The target is a T9SS type A sorting domain-containing protein from Bacteroidota.

Target sequence, possibly a single domain of the protein: MFAKTKTTTFIDNLTVEVDDIVPSPLHVVLLSEDGKICCKTQKLISTASTSFCIEGLSELPYGVYTLQCIQGDEMVECKAVKRV

Starting nanobody, numbered sequentially and not by an antibody scheme: EVQLVESGGGLVQPGGSLRLSCAASGSISNENRWAWYRQAPGKGRELVAGINSKGRTKYADSVKGRFTISRDNAKNTLYLQMNSLRPEDTAVYYCAFYNISYGSDDLNLYWGQGTLVTVSS

Backbone model:
């Protein structure tokens, strides 16, 4: 599995690009710098999907976040920055 | 619900070694994974090492070759062997446990309370 944000910064939403996924539930977690869960969702992604969007992030404080994508026992994470 | 108990932190000289442990109890699913994170004063939490249910490991570049993550599935316990410790390894170390409840399609993330590791002369 490969997943990364399309851009390194976000305001209201995050677009996540995916590759090498399987037809299984994809768990998506957005963490604050202190590990607090800010958003948790599940996506049902087919092998034809190349991206998805996490919405509803406008009220998050500015700062650095960690996006985690978990599918089965595989995980990838990347950093994203909430900006003005 | 899952409860985590961390141990093994302490004060050690540069070049020394420590072994951290984290034991999980409660409703443990068949699909789970673990990680060690650390947080130095004034910094965010960073991944140190991760291990999946099949024992596949991942390490931060700053600890590769010095730290070894392992798990004992029979005891539901996570370990971190830390060798060749440096002052920059000083942090509170947290175990993270990802429990995927089969049939509910939910993922739960649990954090330990942290164990302090201080590397100082």
């Amino acid at each position: 599995m490969f997943a990364k944000t399309k851009t390194t910064t976000f305001i209201d939403n995050l677009t996540v690009e995916v590759d090498d996924i399987v037809p299984s539930p994809l768990h998506v977690v957005l963490l604050s710098e202190d590990g607090k869960i800010c958003c948790k969702t599940q996506k049902l992604i087919s092998t034809a999907s190349t991206s998805f969007c996490i919405e509803g992030l406008s009220e998050l404080p500015y700062g650095v976040y960690t996006l985690q994508c978990i599918q089965g026992d595989e995980m990838v994470e990347c950093k994203a920055v909430k900006r003005v | 619900e899952v409860q985590l108990v961390e141990s093994g932190g302490g004060l050690v000289q540069p070049g020394g070694s420590l072994r951290l442990s984290c034991a999980a109890s409660g409703s443990i699913s068949n699909e789970n994974r673990w990680a060690w994170y650390r947080q130095a004063p004034g910094k965010g939490r960073e991944l140190v090492a991760g291990i999946n249910s099949k024992g596949r490991t991942k390490y931060a570049d700053s600890v590769k070759g010095r730290f070894t993550i392992s798990r004992d599935n029979a005891k539901n316990t996570l370990y971190l062997q830390m060798n060749s410790l440096r002052p920059e390894d000083t942090a509170v170390y947290y175990c993270a446990f990802y429990n995927i409840s089969y049939g509910s399609d939910d993922l739960n993330l649990y954090w330990g309370q942290g164990t302090l590791v201080t590397v100082s002369s």

All structures and effects on binding described here are inferred by computation, and none has been observed in an experiment.

The first mutant changes D to R at position 105, in the binder's CDR3, and underperforms in silico against the starting design, which serves as the reference. D105 only grazes target residues P25, H27 and Q42. With arginine there, the binder cannot be placed reliably on the target, so there are no new contacts to inspect. One possibility is that this edge of the site has little room for a long, charged side chain. The mutation is dropped.

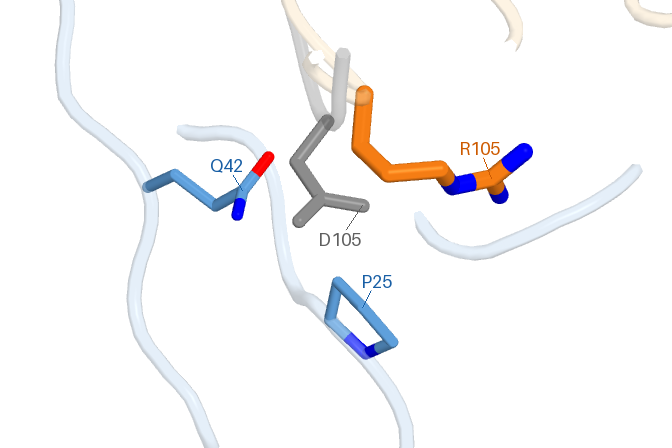
D to R at binder position 105, with the old side chain in gray, the new one in orange, and target residues P25 and Q42 in blue. Dashes in these pictures mark polar contacts in a single prediction; the discussion ignores those that don't recur across predictions.

With L to E at position 109, also in CDR3, computed binding goes down. The binder's L109 rests against target L31 and I37, a small hydrophobic patch, and the mutant yields no dependable model of the complex. A carboxylate would probably have to shed water here without gaining a polar partner. Leucine stays.

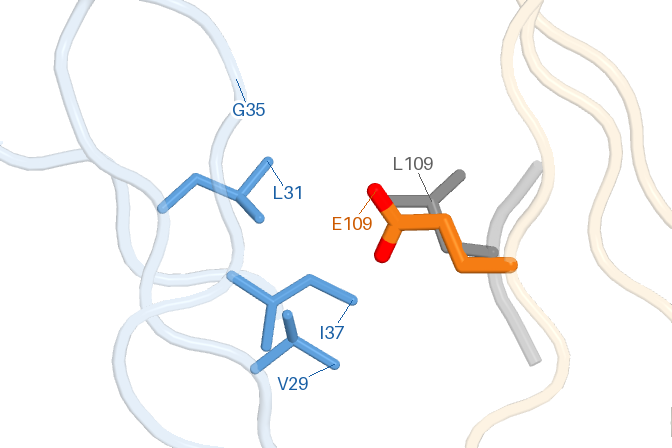
L to E at binder position 109, overlaid on the reference pose beside target V29, L31, G35 and I37.

In CDR2, R to M at position 56 is predicted to weaken binding. The binder's R56 forms a salt bridge with target E74, which methionine, though also long and flexible, has no charge to maintain. Loss of that pairing is the likely cause, although the mutant's position on the target is uncertain. The reference keeps its arginine.

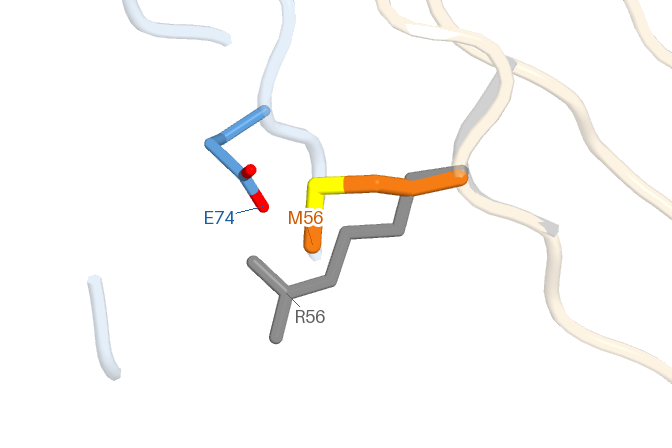
R to M at binder position 56, superimposed on the reference pose with target E74.

The mutant with R to K at position 33, in CDR1, is predicted to bind more weakly. In the reference, the binder's R33 lies against target M75, while the lysine version settles into no trustworthy arrangement. Both residues are positive, so charge alone does not seem to be what this position supplies. Arginine's broad, flat end may cover the methionine better. The mutation is not kept.

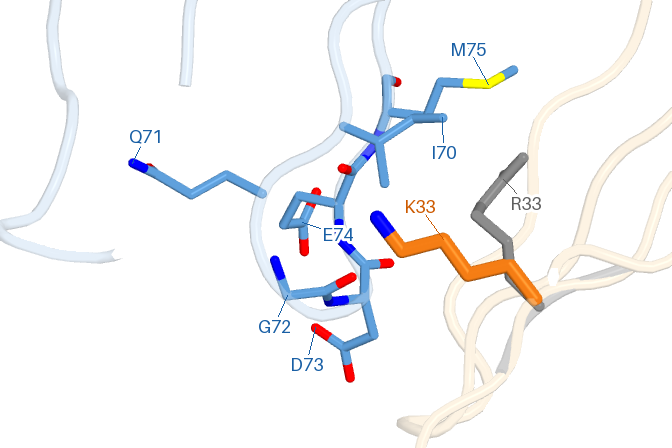
R to K at binder position 33, placed on the reference pose alongside target residues I70 through M75.

Changing L to I at position 109 leaves computed binding about the same. Isoleucine sits against target L31 and I37 just as leucine does, which suggests that the patch accepts either hydrophobic shape. Elsewhere, binder K54 gains contact with target D73, while hydrogen bonds disappear between binder Q39 and target D34 and between the backbones of binder R45 and target E33. The starting design remains the reference.

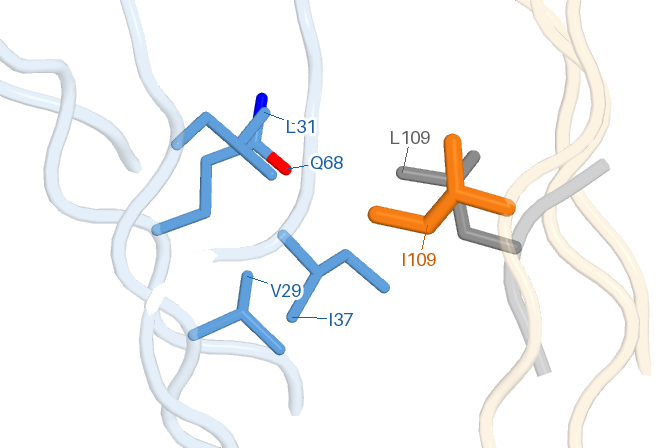
L to I at binder position 109, with target V29, L31, I37 and Q68.

Together, R to N at position 33 and L to V at position 109 are predicted to destabilize the complex. Both shorten a side chain that touches the target, so asparagine may fall short of target M75, and valine may cover less of target L31 and I37. The modelled complex is too uncertain to check either idea, and the loss cannot be assigned to one mutation. Neither is carried forward.

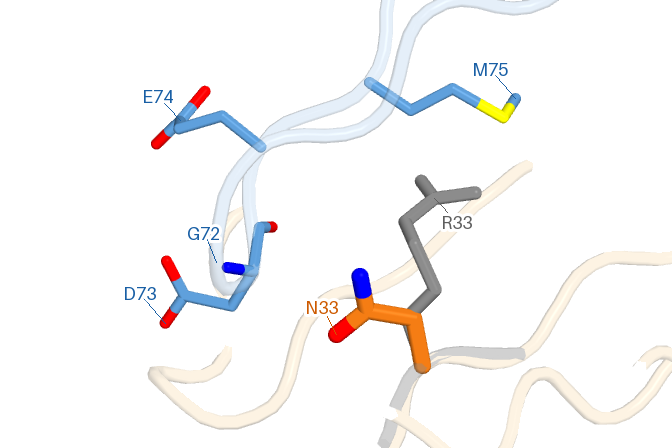
R to N at binder position 33, overlaid on the reference pose near target G72, D73, E74 and M75.

A mutant combining E to Q at position 31 and Y to L at position 98 underperforms in silico. E31, in CDR1, only brushes target G72. Y98, in CDR3, is much more engaged, hydrogen bonding to target Q68 and lying across Q68, I70 and M75. Leucine has neither the hydroxyl nor the ring, which makes it the likelier cause, but the mutations are not separated and no reliable structure emerges. Both are discarded.

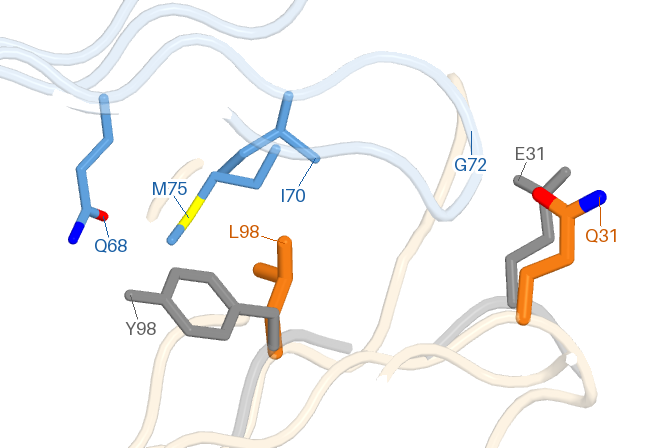
Y to L at binder position 98 and E to Q at position 31, set on the reference pose with target Q68, I70, G72 and M75.

With D to G at position 105, computed binding goes up. Where aspartate only skims the target, the backbone of G105 makes a hydrogen bond to target H27. Farther away, binder R33 gains a hydrogen bond to the backbone of target D73, and binder K54 meets D73 and forms a salt bridge. Since arginine also removes the negative charge yet fares worse, the benefit probably comes from glycine's small size and backbone freedom. This mutant becomes the reference.

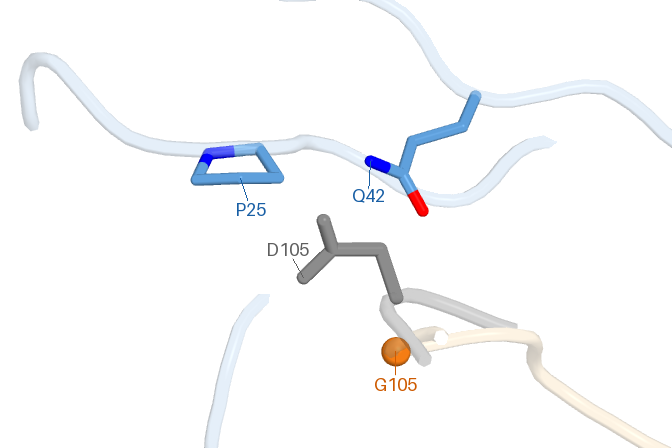
D to G at binder position 105, near target P25 and Q42.

Pairing Y to K at position 98 with L to Y at position 107 is predicted to weaken binding greatly. Binder Y98 covers target Q68, I70 and M75, while L107, also in CDR3, leans on target H27 and I70 and hydrogen bonds through its backbone to target K40. The mutant has no credible placement. Lysine may bring a charge onto a largely nonpolar surface and tyrosine may crowd the leucine's space, but their shares are unknown. The reference is unchanged.

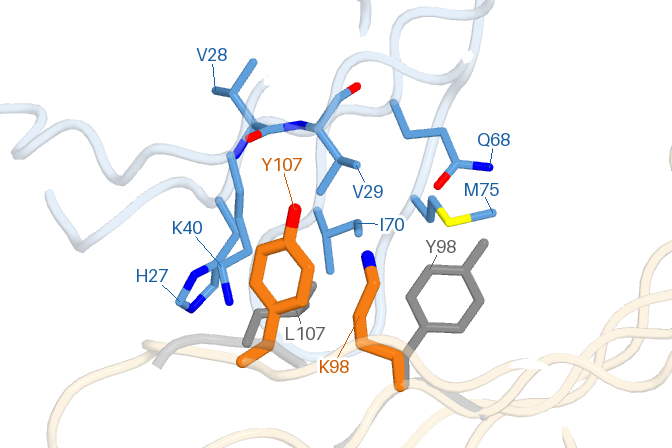
Y to K at binder position 98 and L to Y at position 107, overlaid on the reference pose with target H27, V28, V29, K40, Q68, I70 and M75.

R to K at position 33, now made alongside G105, underperforms the reference in silico. Here the arginine hydrogen bonds to the backbones of target G72 and D73 and rests on D73 and M75. Lysine keeps the bond to G72 and touches target I70 and D73, but gives up M75 and the bond to the D73 backbone. Those losses plausibly explain the result, and lysine is again set aside.

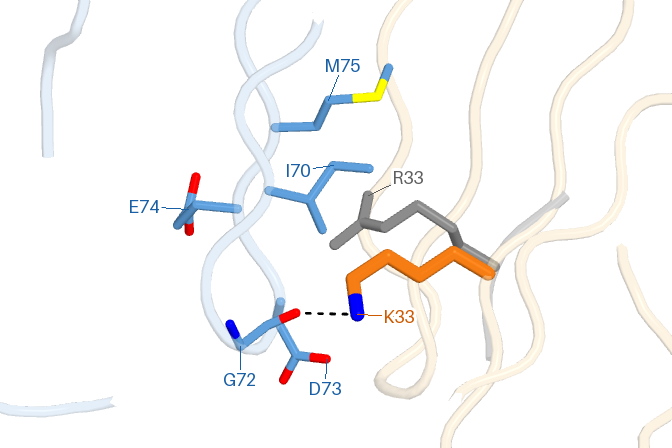
R to K at binder position 33, among target I70, G72, D73, E74 and M75.

The mutant carrying G to Y at position 103, in CDR3, is predicted to bind more tightly. Neither the glycine nor the tyrosine makes a persistent contact with the target, so the contacts do not explain the gain. An effect on the shape of the loop is conceivable, since tyrosine allows fewer backbone conformations. Y103 joins G105 in the reference.

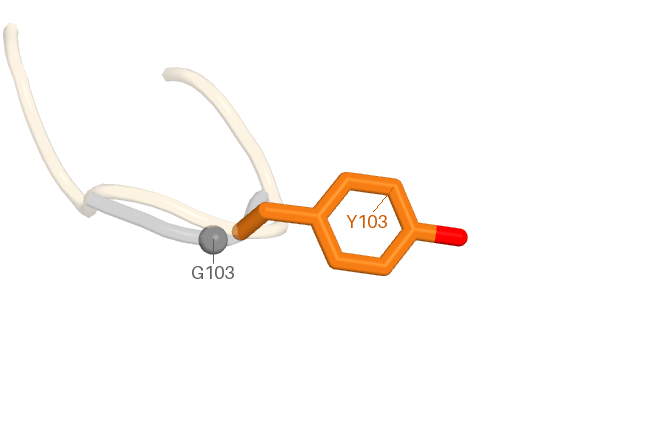
G to Y at binder position 103, with no target residue near enough to be drawn.

Changing R to I at position 33 is predicted to stabilize the complex. Arginine's hydrogen bond to the backbone of target D73 goes, but isoleucine keeps the contact with target M75 and also fits against D73 and E74. Binder E31 and L47 gain contact with target G72 and E77, respectively, and binder N52 gains a hydrogen bond to target E74. Binder K54 no longer presses against target D73, and binder N108 loses a hydrogen bond to target K40. Taken with the lysine results, this suggests that nonpolar packing that includes M75 matters more here than positive charge. I33 is carried forward.

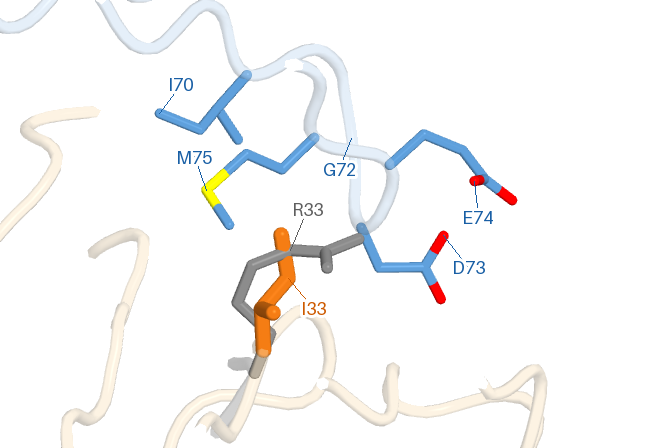
R to I at binder position 33, with target I70, G72, D73, E74 and M75.

S to D at position 104 makes no appreciable difference to computed binding. This CDR3 residue has no lasting contact with the target as either serine or aspartate, so the added charge probably stays in water. The reference retains serine.

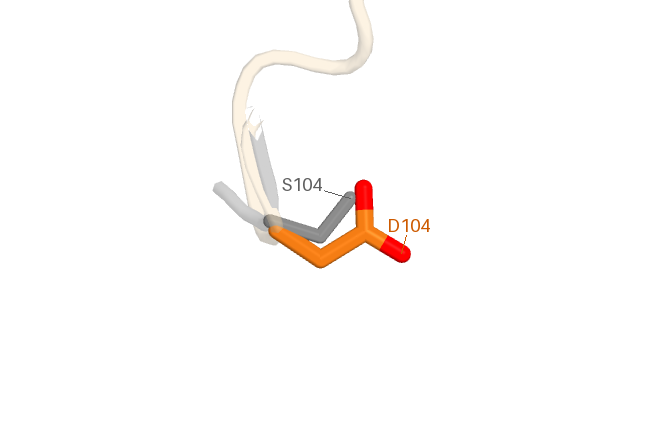
S to D at binder position 104, with no target residue within drawing distance.

When the mutation is Y to D at position 98, computed binding goes down sharply. The tyrosine supplies a hydrogen bond to target Q68 and a broad surface against Q68, I70 and M75, and with aspartate no convincing complex is found. A short, charged side chain would likely leave that space unfilled and put a carboxylate beside hydrophobic groups. Because this mutation stands alone, it points directly to the importance of Y98, which stays.

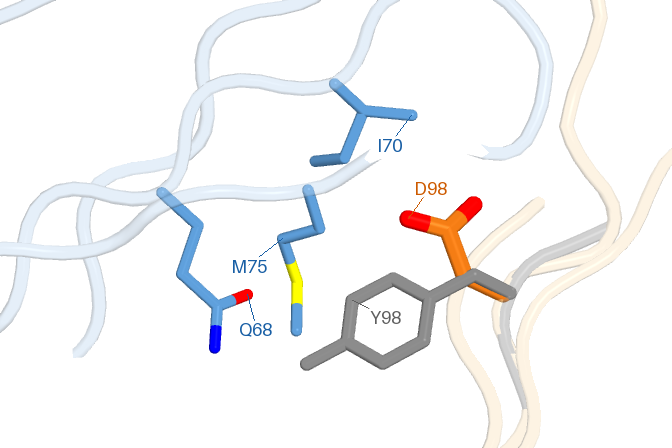
Y to D at binder position 98, superimposed on the reference pose with target Q68, I70 and M75.

The mutant with E to I at position 31 and Y to T at position 102 outperforms the reference in silico. Binder E31 lies against target G72, and isoleucine extends that contact to target D73. It also removes a negative charge near the target's acidic D73 and E74. Position 102, in CDR3, does not consistently reach the target before or after. The visible change is therefore at position 31, but neither mutation is tested alone, so the credit belongs to the pair. Both enter the reference.

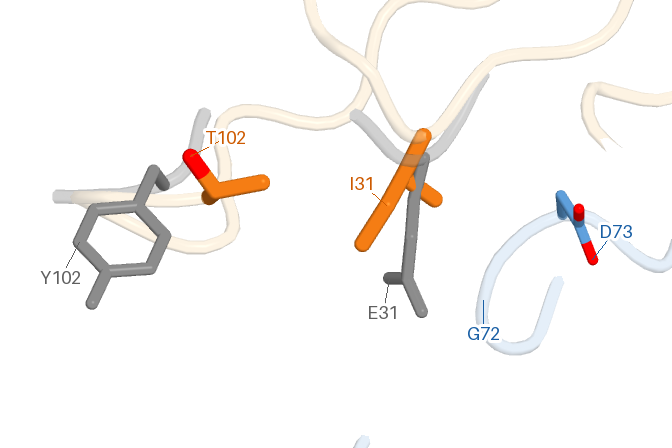
E to I at binder position 31 and Y to T at position 102, with target G72 and D73.

Y to W at position 98 is predicted to weaken binding. Like tyrosine, tryptophan hydrogen bonds to target Q68 and covers Q68, I70 and M75, so the list of partners does not account for the difference. The larger ring may fit less comfortably or make the hydrogen bond with poorer geometry. Tyrosine is retained.

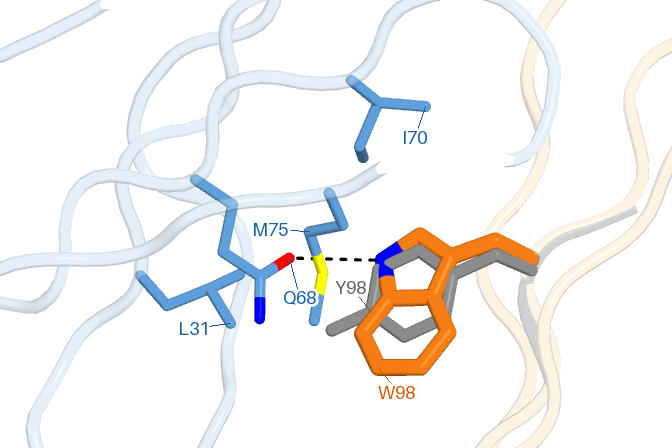
Y to W at binder position 98, beside target L31, Q68, I70 and M75.

S to D at position 104, made this time with I31 and T102 present, performs about as well as the reference in silico. Again neither side chain holds a contact with the target, consistent with a position outside the interface. The mutation is not adopted.

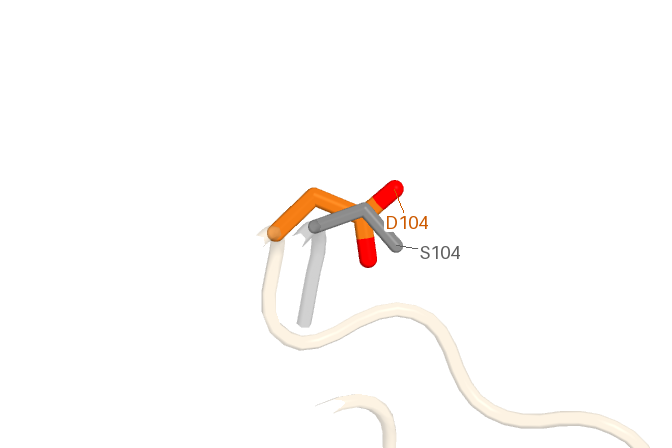
S to D at binder position 104, with no target residue close enough to show.

The best design overall is the reference that carries E to I at position 31, R to I at position 33, Y to T at position 102, G to Y at position 103 and D to G at position 105. It is predicted to bind far more tightly than the starting nanobody, and its interface is modelled with confidence.

Final sequence: EVQLVESGGGLVQPGGSLRLSCAASGSISNINIWAWYRQAPGKGRELVAGINSKGRTKYADSVKGRFTISRDNAKNTLYLQMNSLRPEDTAVYYCAFYNISTYSGDLNLYWGQGTLVTVSS

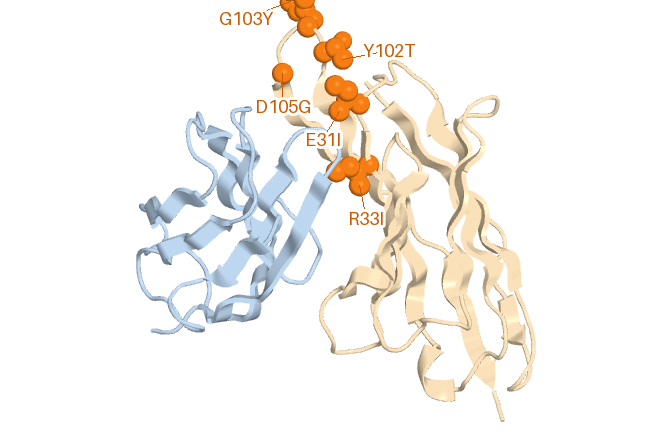
The whole final complex, with the target in pale blue, the binder in pale orange and the side chains that differ from the start as orange spheres.

Against this target, the predictions favor a binder that covers the nonpolar side chains of the strands with closely fitting, uncharged residues. Tyrosine is the best residue tried at binder position 98, where it spans target I70 and M75 and hydrogen bonds to Q68. Position 109 suits leucine or isoleucine against target L31 and I37, and binder L107 covers target H27 and I70. Along target G72 to M75, isoleucine is favored at position 33, as is isoleucine at 31 when accompanied by T102. Glycine at 105 appears to let the backbone reach target H27, while tyrosine at 103 helps for reasons the contacts do not reveal.

Polar contacts surround this core. The predictions favor keeping binder R56 opposite target E74, and in the final model binder N52, S53 and K54 engage target D73, while binder K58 bonds to the backbone of target M75. The framework also takes part, although no mutant tests it: binder Y37 meets target Q68 and E77, Q39 and R45 hold the target's loop around D34, L47 rests on target E77, and W111 meets target G35.

The predictions argue against aspartate or tryptophan at binder position 98, glutamate at 109, lysine at 33, arginine at 105 and methionine at 56. The largest computed losses come in the mutants that place a charge at position 98, making that the change most worth avoiding.